Editing a nanobody against an AroM family protein

The nanobody covered a patch formed by two helical stretches and their adjoining loops on an AroM family protein from Gammaproteobacteria. This surface mixed charged side chains with aliphatic ones and offered exposed backbone for hydrogen bonding. Every structure and outcome here was computed, not measured in a laboratory.

Target sequence: QVGVIVPVEELLTVQAQKWQILQKPPVFSLGNPIHDSEQKIIDAGKELLAKGADIIMLDCLGFNQRHRDLLQKQLDVPVLLSNVLIARLAAELLM

Starting nanobody: QVQLQESGGGLVQAGGSLRLSCTTSGLTFSTVNNSWFRQAPGEEREFVGAILSSGGSTDYADSVKGRFTISRDNAKNTFYLQMNSLKTEDTAVYYCAALAYDADTSGRYKKYWGQGTQVTVSS

Computed backbone of the complex, before any changes:
């Protein structure tokens, strides 16, 4: 079960469309990497786990390694930055 | 040692009601997020609903909205799932889950599961 933290409510529809190719749609929570506190971001991750997420995706340009590390320290599931994963996949394919 | 124990399952006719209880021990109850999941034979476990520790906000799967209600009793360290207007498709094993801080082993918030209780809705 994929969980996605979305930075603002207005992006929920776009995010839902982005992930619609999955057999099991993601669960969502709100957490703004620019305007929300670190505790709010942690709480957004906890909400995803309560909804059954086994992996958390930080899929927005505003999320960085600090957010990933913050969540990974607190939560017992993988936390991924989508931009970093895309870059790593591209590097592997060019090898 | 963290324990979650469900009770209140059983056989009920369609249109009836049941209340499931989930009693917790070994947790700091005020910080726990509770969620309920169910699994019918041959199907994947599905989310039913959750009650969050902060503010007590709730969220429910569309299939149960308006029929199921989650509540908590802090004095008894217990979460409840009230199921009304039951349908035959609600037949499943129901699991209590808790997201709670595991200070003793991981130092992280971890998901804990009960053993499940059977709910059977007959036509």
């Amino acid at each position: 079960q994929v969980g996605v933290i979305v930075p603002v409510e207005e992006l929920l529809t776009v995010q839902a469309q982005k992930w619609q190719i999955l057999q099991k749609p993601p669960v969502f929570s709100l957490g703004n990497p620019i305007h929300d506190s670190e505790q709010k971001i942690i709480d957004a991750g906890k909400e995803l786990l309560a909804k059954g997420a086994d992996i958390i995706m930080l899929d927005c340009l505003g999320f960085n390694q600090r957010h990933r590390d913050l969540l990974q320290k607190q939560l017992d599931v993988p936390v991924l930055l989508s931009n970093v994963l895309i870059a790593r996949l591209a590097a592997e394919l060019l090898m | 040692q963290v324990q979650l124990q469900e009770s209140g399952g059983g056989l009920v006719q369609a249109g009836g009601s049941l209340r499931l209880s989930c009693t917790t021990s070994g947790l700091t109850f005020s910080t726990v997020n509770n969620s309920w999941f169910r699994q019918a034979p041959g199907e994947e476990r599905e989310f039913v609903g959750a009650i969050l520790s902060s503010g007590g906000s709730t969220d429910y799967a569309d299939s149960v909205k308006g029929r199921f209600t989650i509540s908590r009793d802090n004095a008894k360290n217990t979460f409840y799932l009230q199921m009304n207007s039951l349908k035959t498709e609600d037949t499943a094993v129901y699991y209590c889950a808790a997201l709670a801080y595991d200070a003793d082993t991981s130092g992280r918030y971890k998901k804990y599961w009960g053993q499940g209780t059977q709910v059977t809705v007959s036509s």

Numbering runs sequentially along each chain and follows no antibody scheme. In the starting model, the binder's first binding loop (CDR1) used S35 to hydrogen-bond to the backbone of target A50. In CDR2, L52 lay against target E47, and D59 formed a salt bridge with target K51, which also met binder framework residues F37 and F47. In CDR3, L99 rested on target K46 and L49, while R108 and Y109 ran alongside target Q74, L75 and D76. This design was the first lead.

Variant 1. Our model suggested that R108Y with Y109R greatly hindered recognition of the target. Binder R108 had hydrogen-bonded to the backbone of target Q72 and paired with the charge of D76. Binder Y109 had lain against target K46 and L75, hydrogen-bonding to K46 and, backbone to backbone, to Q74 and D76. With the two side chains exchanged, the binder could not be placed reliably, and the edits were dropped.

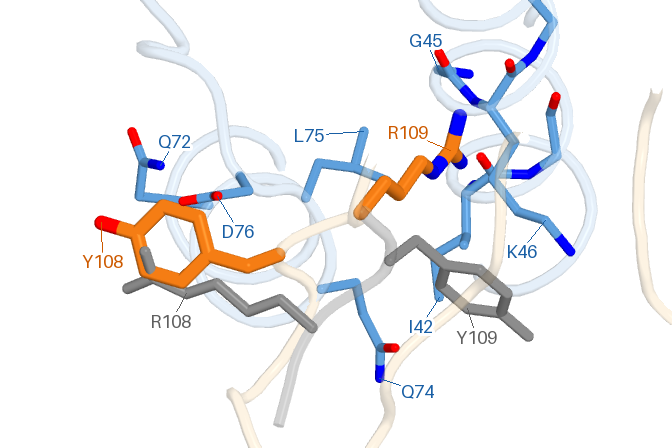
R108Y and Y109R laid onto the earlier pose near target K46, Q72, Q74, L75 and D76, with old side chains gray, new ones orange and target residues blue. The close-ups each come from a single predicted structure, whose polar contacts are dashed; only those that persist from model to model count as bonds in the text.

Variant 2. With L52E and Y109W in place, the binder was predicted to roughly match the current lead. Its pose shifted, however: position 52 left target E47 for Q17, W109 settled against target T13, A16 and F28, and binder D59 no longer rested on target K51. Repulsion between the new glutamate and target E47 may have encouraged the move. The starting design remained the lead.

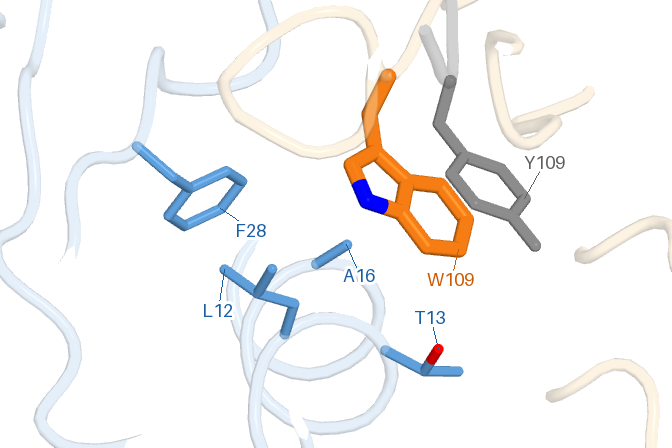
Y109W near target L12, T13, A16 and F28, with the old binder laid onto the new pose.

Variant 3. Under the K111L edit, interaction with the target was predicted to be strongly disfavoured. Binder K111, in CDR3, had only grazed target L49, G52, A53 and D54, yet replacing it with an uncharged, branched side chain left no dependable pose. Such light contacts did not explain so large a loss. The edit was set aside.

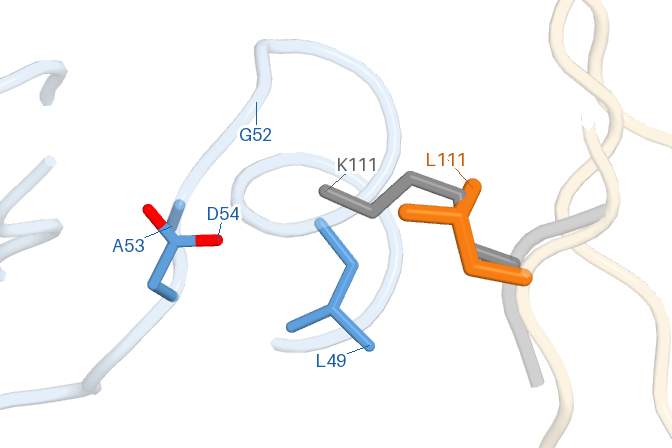
K111L laid onto the earlier pose beside target L49, G52, A53 and D54.

Variant 4. In the computation, R108K with Y109L appeared to compromise binding. Lysine kept the positive charge that had faced target D76, but leucine lacked the ring and hydroxyl with which tyrosine could engage target K46. That loss was a plausible cause, although the edits came together and the new geometry was uncertain. The lead was unchanged.

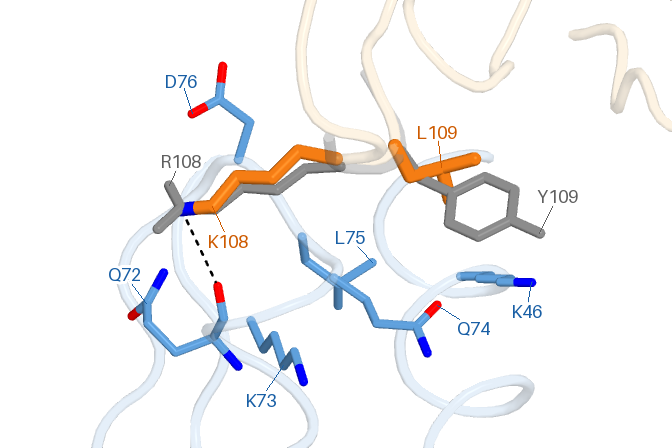
R108K and Y109L with target K46, Q72, K73, Q74, L75 and D76.

Variant 5. R108Y was evaluated alone, and the result was a far looser predicted binder than the current lead. Arginine had stretched along target Q74, L75 and D76 and bonded to the backbone of Q72. Tyrosine yielded no convincing pose, suggesting that a rigid, neutral ring could not replace a flexible, positive chain there. It was not kept.

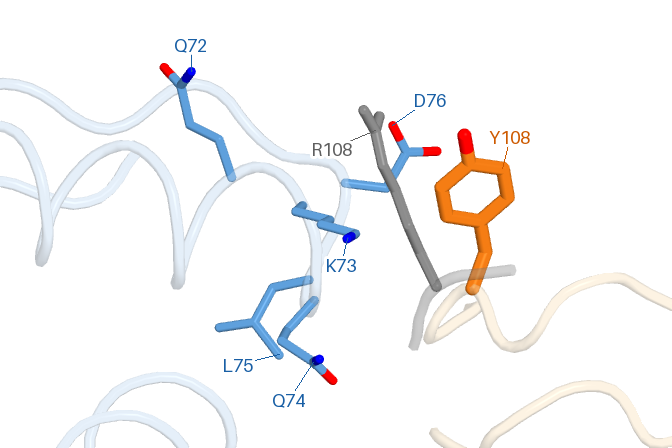
R108Y beside the target segment from Q72 to D76.

Variant 6. The model suggested that L99E with K111S hindered recognition of the target. Binder L99 had offered a nonpolar surface to target K46 and L49, while K111 skimmed the edge of the patch. Glutamate might have paired with target K46, but no trustworthy arrangement emerged. Burying a charge beside target L49 may have been costly, though the serine could also have been responsible. Both edits were discarded.

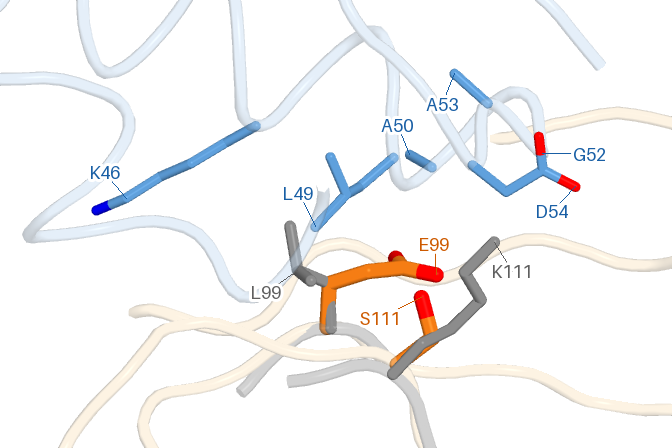
L99E and K111S with target K46, L49, A50, G52, A53 and D54.

Variant 7. With Y109W and K111L in place, the binder was predicted to outbind the current lead. Tryptophan gave up the hydrogen bond to target K46 but still lay against K46 and L75 and kept the backbone bonds to Q74 and D76. L111 only brushed target L49, A50 and G52. Elsewhere, target K24 gained a salt bridge with binder E44 and a hydrogen bond from the backbone of binder R45. Binder R108 lost its salt bridge to target D76, and binder D59 eased off target K51, approaching the like charge of E47. Since only Y109W separated this design from variant 3, the broader ring evidently helped when L111 was present; whether leucine itself contributed was unresolved. Both edits were carried forward in the new lead.

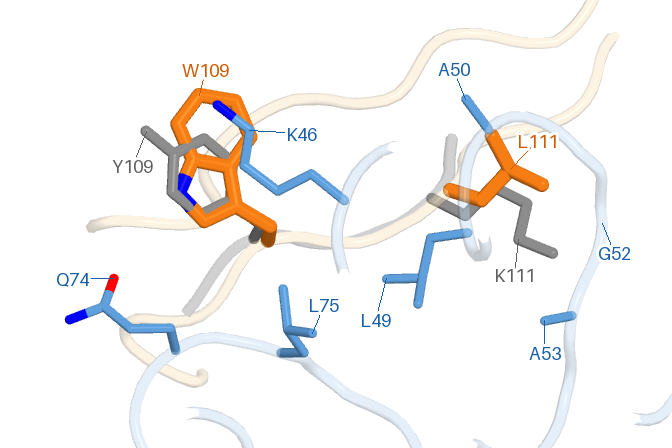
Y109W and K111L with target K46, L49, A50, G52, Q74 and L75.

Variant 8. Under S35Q and D59I, the modelled interaction was heavily disfavoured. The small binder S35 had bonded to the backbone of target A50, and binder D59 had retained its salt bridge to target K51. Glutamine may have been too long for the first role, and isoleucine had no charge for the second. The binder found no clear placement, and neither edit was retained.

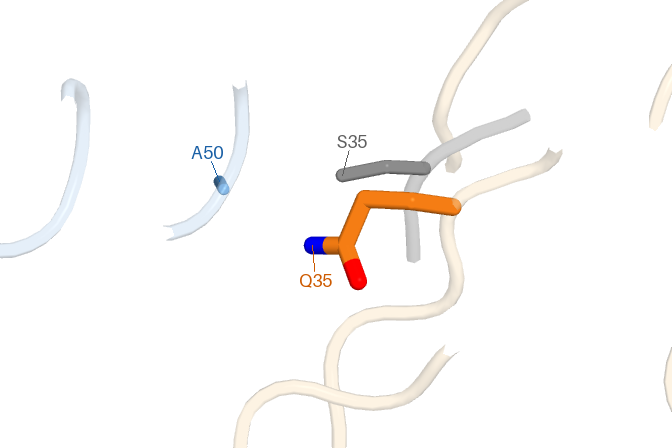
S35Q beside target A50.

Variant 9. According to the prediction, D59R severely compromised binding. Aspartate had sat between an attractive partner, target K51, and a repulsive one, target E47. Arginine reversed both relationships and left the pose unresolved, suggesting that pairing with the lysine mattered more than relieving repulsion from the glutamate. The lead kept D59.

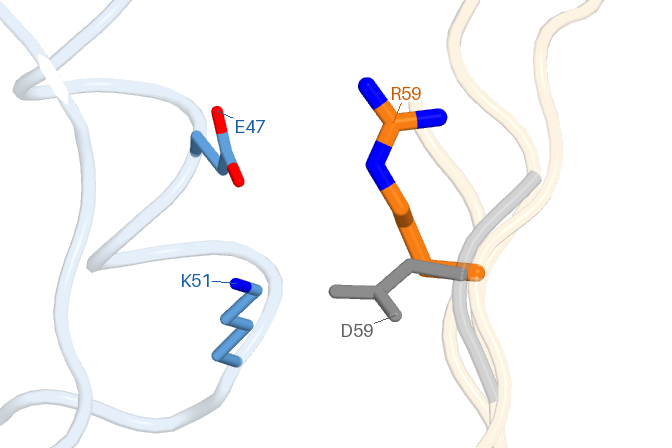
D59R laid onto the earlier pose near target E47 and K51.

Variant 10. The edits under evaluation were S35I and L52R, and they gave a much looser predicted binder than the current lead. Isoleucine removed the hydroxyl available to the backbone of target A50. Arginine could in principle have complemented target E47, where leucine had rested, but there was no credible pose to show such a pairing. Neither edit could be blamed alone, and both were dropped.

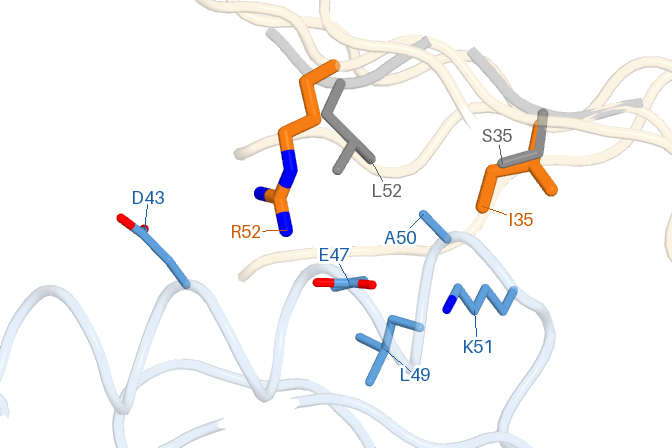
S35I and L52R laid onto the earlier pose near target D43, E47, L49, A50 and K51.

Variant 11. Our model suggested that L52F with R108K enhanced recognition of the target. Where leucine had met only target E47, phenylalanine also reached A50 and K51. Lysine preserved the bond to the backbone of target Q72 and the contacts from Q74 to D76, and added K73. Binder D59 settled back against target K51 and away from E47, while binder R45 lost its bond to target K24. Broader contact at either edited position could have accounted for the gain. This variant became the lead.

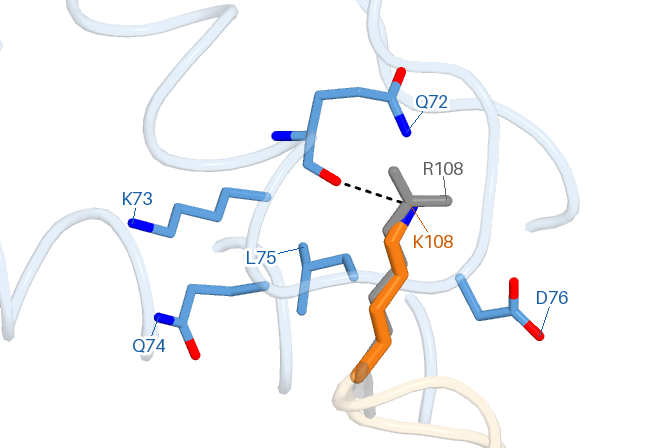
R108K with target Q72, K73, Q74, L75 and D76.

Variant 12. With S54K and K108H in place, the binder was expected to fall far short of the current lead. Binder S54, in CDR2, had made only glancing contact with target D43, whereas K108 had followed the target from Q72 to D76. Histidine, shorter and mostly neutral, probably filled that role poorly, although the lysine at 54 may have contributed. No reliable complex was obtained, and the lead stood.

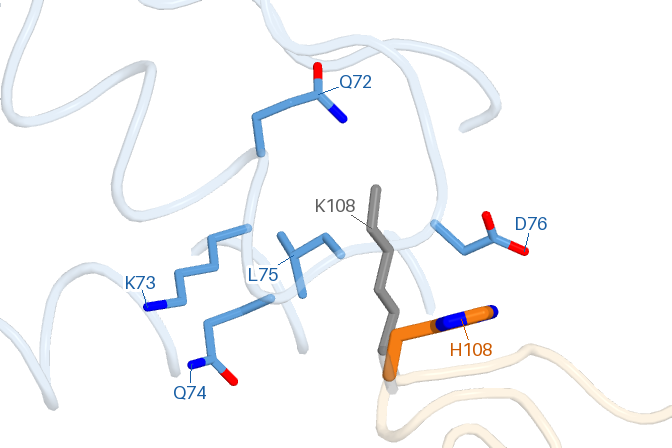
K108H laid onto the earlier pose along target Q72 to D76.

Variant 13. Under F52Q and L99F, interaction with the target was computed to be strongly disfavoured. Glutamine replaced the ring covering target E47, A50 and K51 with a polar amide, while phenylalanine added bulk where leucine had met target K46 and L49. Lost contact, crowding or both could explain why the model settled on no firm pose. Neither edit went forward.

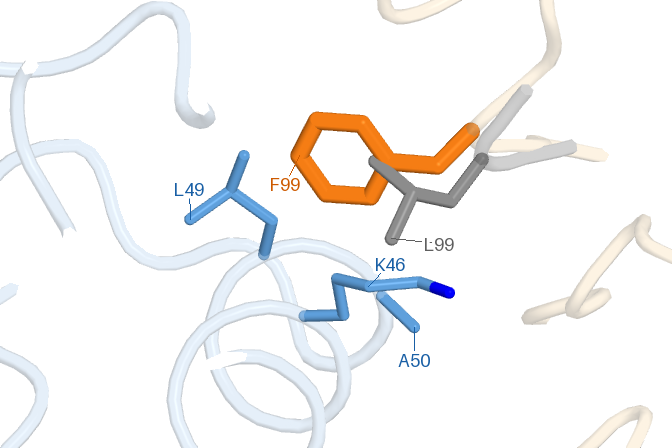
L99F laid onto the earlier pose near target K46, L49 and A50.

Variant 14. In the model, N33P with S35V appeared to compromise binding badly. Binder N33, in CDR1, had lightly touched target K46, E47 and A50. Proline may have distorted that loop, and valine could not reproduce the hydrogen bond from serine's side chain to target A50. The binder's position became uncertain, and the pair was rejected.

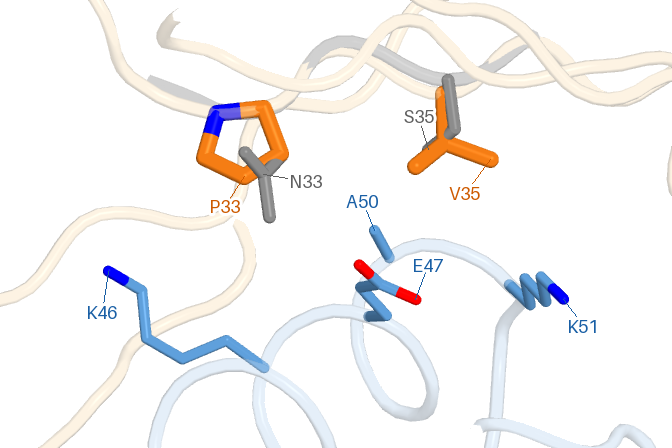
N33P and S35V laid onto the earlier pose near target K46, E47, A50 and K51.

Variant 15. K108W and W109Q were evaluated together, and the binder was predicted to hold far more loosely than the current lead. As in variant 1, a ring replaced the flexible chain that bonded to target Q72, and the aromatic surface against target K46, Q74 and L75 was removed. Either change may have unsettled the adjacent backbone pairing, but no pose was secure enough to tell. Both were discarded.

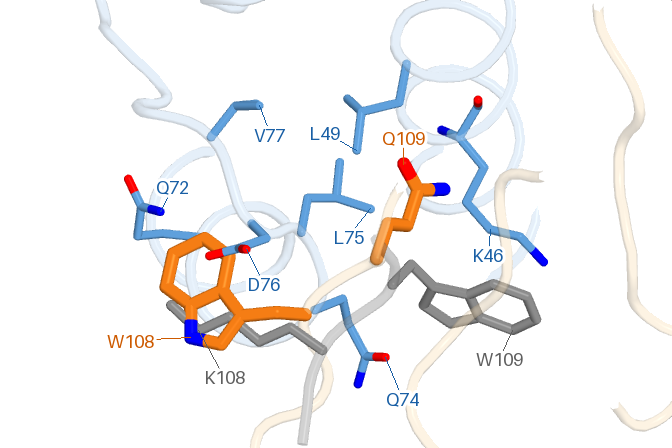
K108W and W109Q laid onto the earlier pose near target K46, L49, Q72 and Q74 to V77.

Variant 16. The model suggested that L99V enhanced recognition of the target. The shorter valine kept the contacts with target K46 and L49 and added A50. Binder N33 gained a hydrogen bond to the backbone of target K46, binder S35 nestled against target A50, and binder K110 met target D76, although binder W109 lost contact with target L75. A smaller nonpolar side chain plausibly let its neighbours sit closer to the helix. L99V joined the lead.

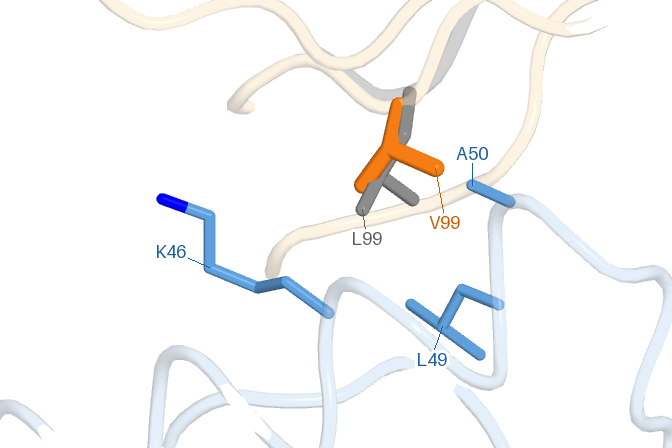
L99V with target K46, L49 and A50.

Variant 17. With S54R and K110I in place, the binder was predicted to underperform the current lead by a wide margin. Binder S54 had by now rested against target D43, and binder K110 against target D76. Arginine may have been too large despite its complementary charge, while isoleucine removed a positive charge beside an acidic residue. The complex could not be modelled with confidence, and neither edit was kept.

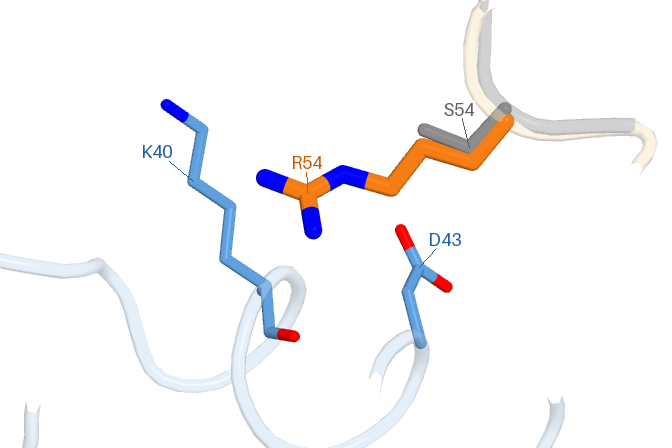
S54R laid onto the earlier pose near target K40 and D43.

The best design was variant 16, carrying L52F, L99V, R108K, Y109W and K111L. Its predicted binding was far better than that of the starting design, and its interface was modelled with confidence.

Final nanobody: QVQLQESGGGLVQAGGSLRLSCTTSGLTFSTVNNSWFRQAPGEEREFVGAIFSSGGSTDYADSVKGRFTISRDNAKNTFYLQMNSLKTEDTAVYYCAAVAYDADTSGKWKLYWGQGTQVTVSS

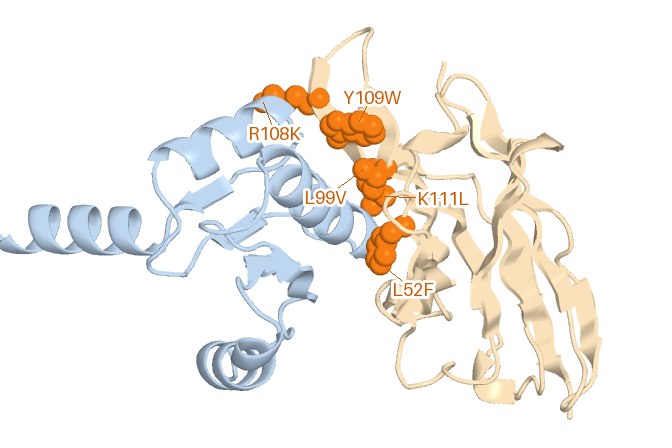
The whole final complex, with the target pale blue, the binder pale orange and side chains that differ from the start as orange spheres.

Along target Q72 to D76, the predictions favoured a flexible, positive side chain at binder position 108 and an aromatic residue at 109 whose backbone paired with the target's. Lysine and tryptophan filled these roles in the best design, with K110 alongside. Against the helix bearing target K46 to A50, they favoured a compact, nonpolar valine at binder position 99, accompanied by small polar residues at 33, 35 and 54 and phenylalanine at 52. Target K51 was best served by the binder's acidic D59 and framework rings F37 and F47.

The clearest things to avoid, each predicted from a single edit, were tyrosine at binder position 108 and arginine at 59. Paired edits also argued, less directly, against other rings at 108, nonaromatic residues at 109, bulk or negative charge at 99, long basic side chains at 54 and replacement of S35. Leucine at 111 was favoured only in the company of W109.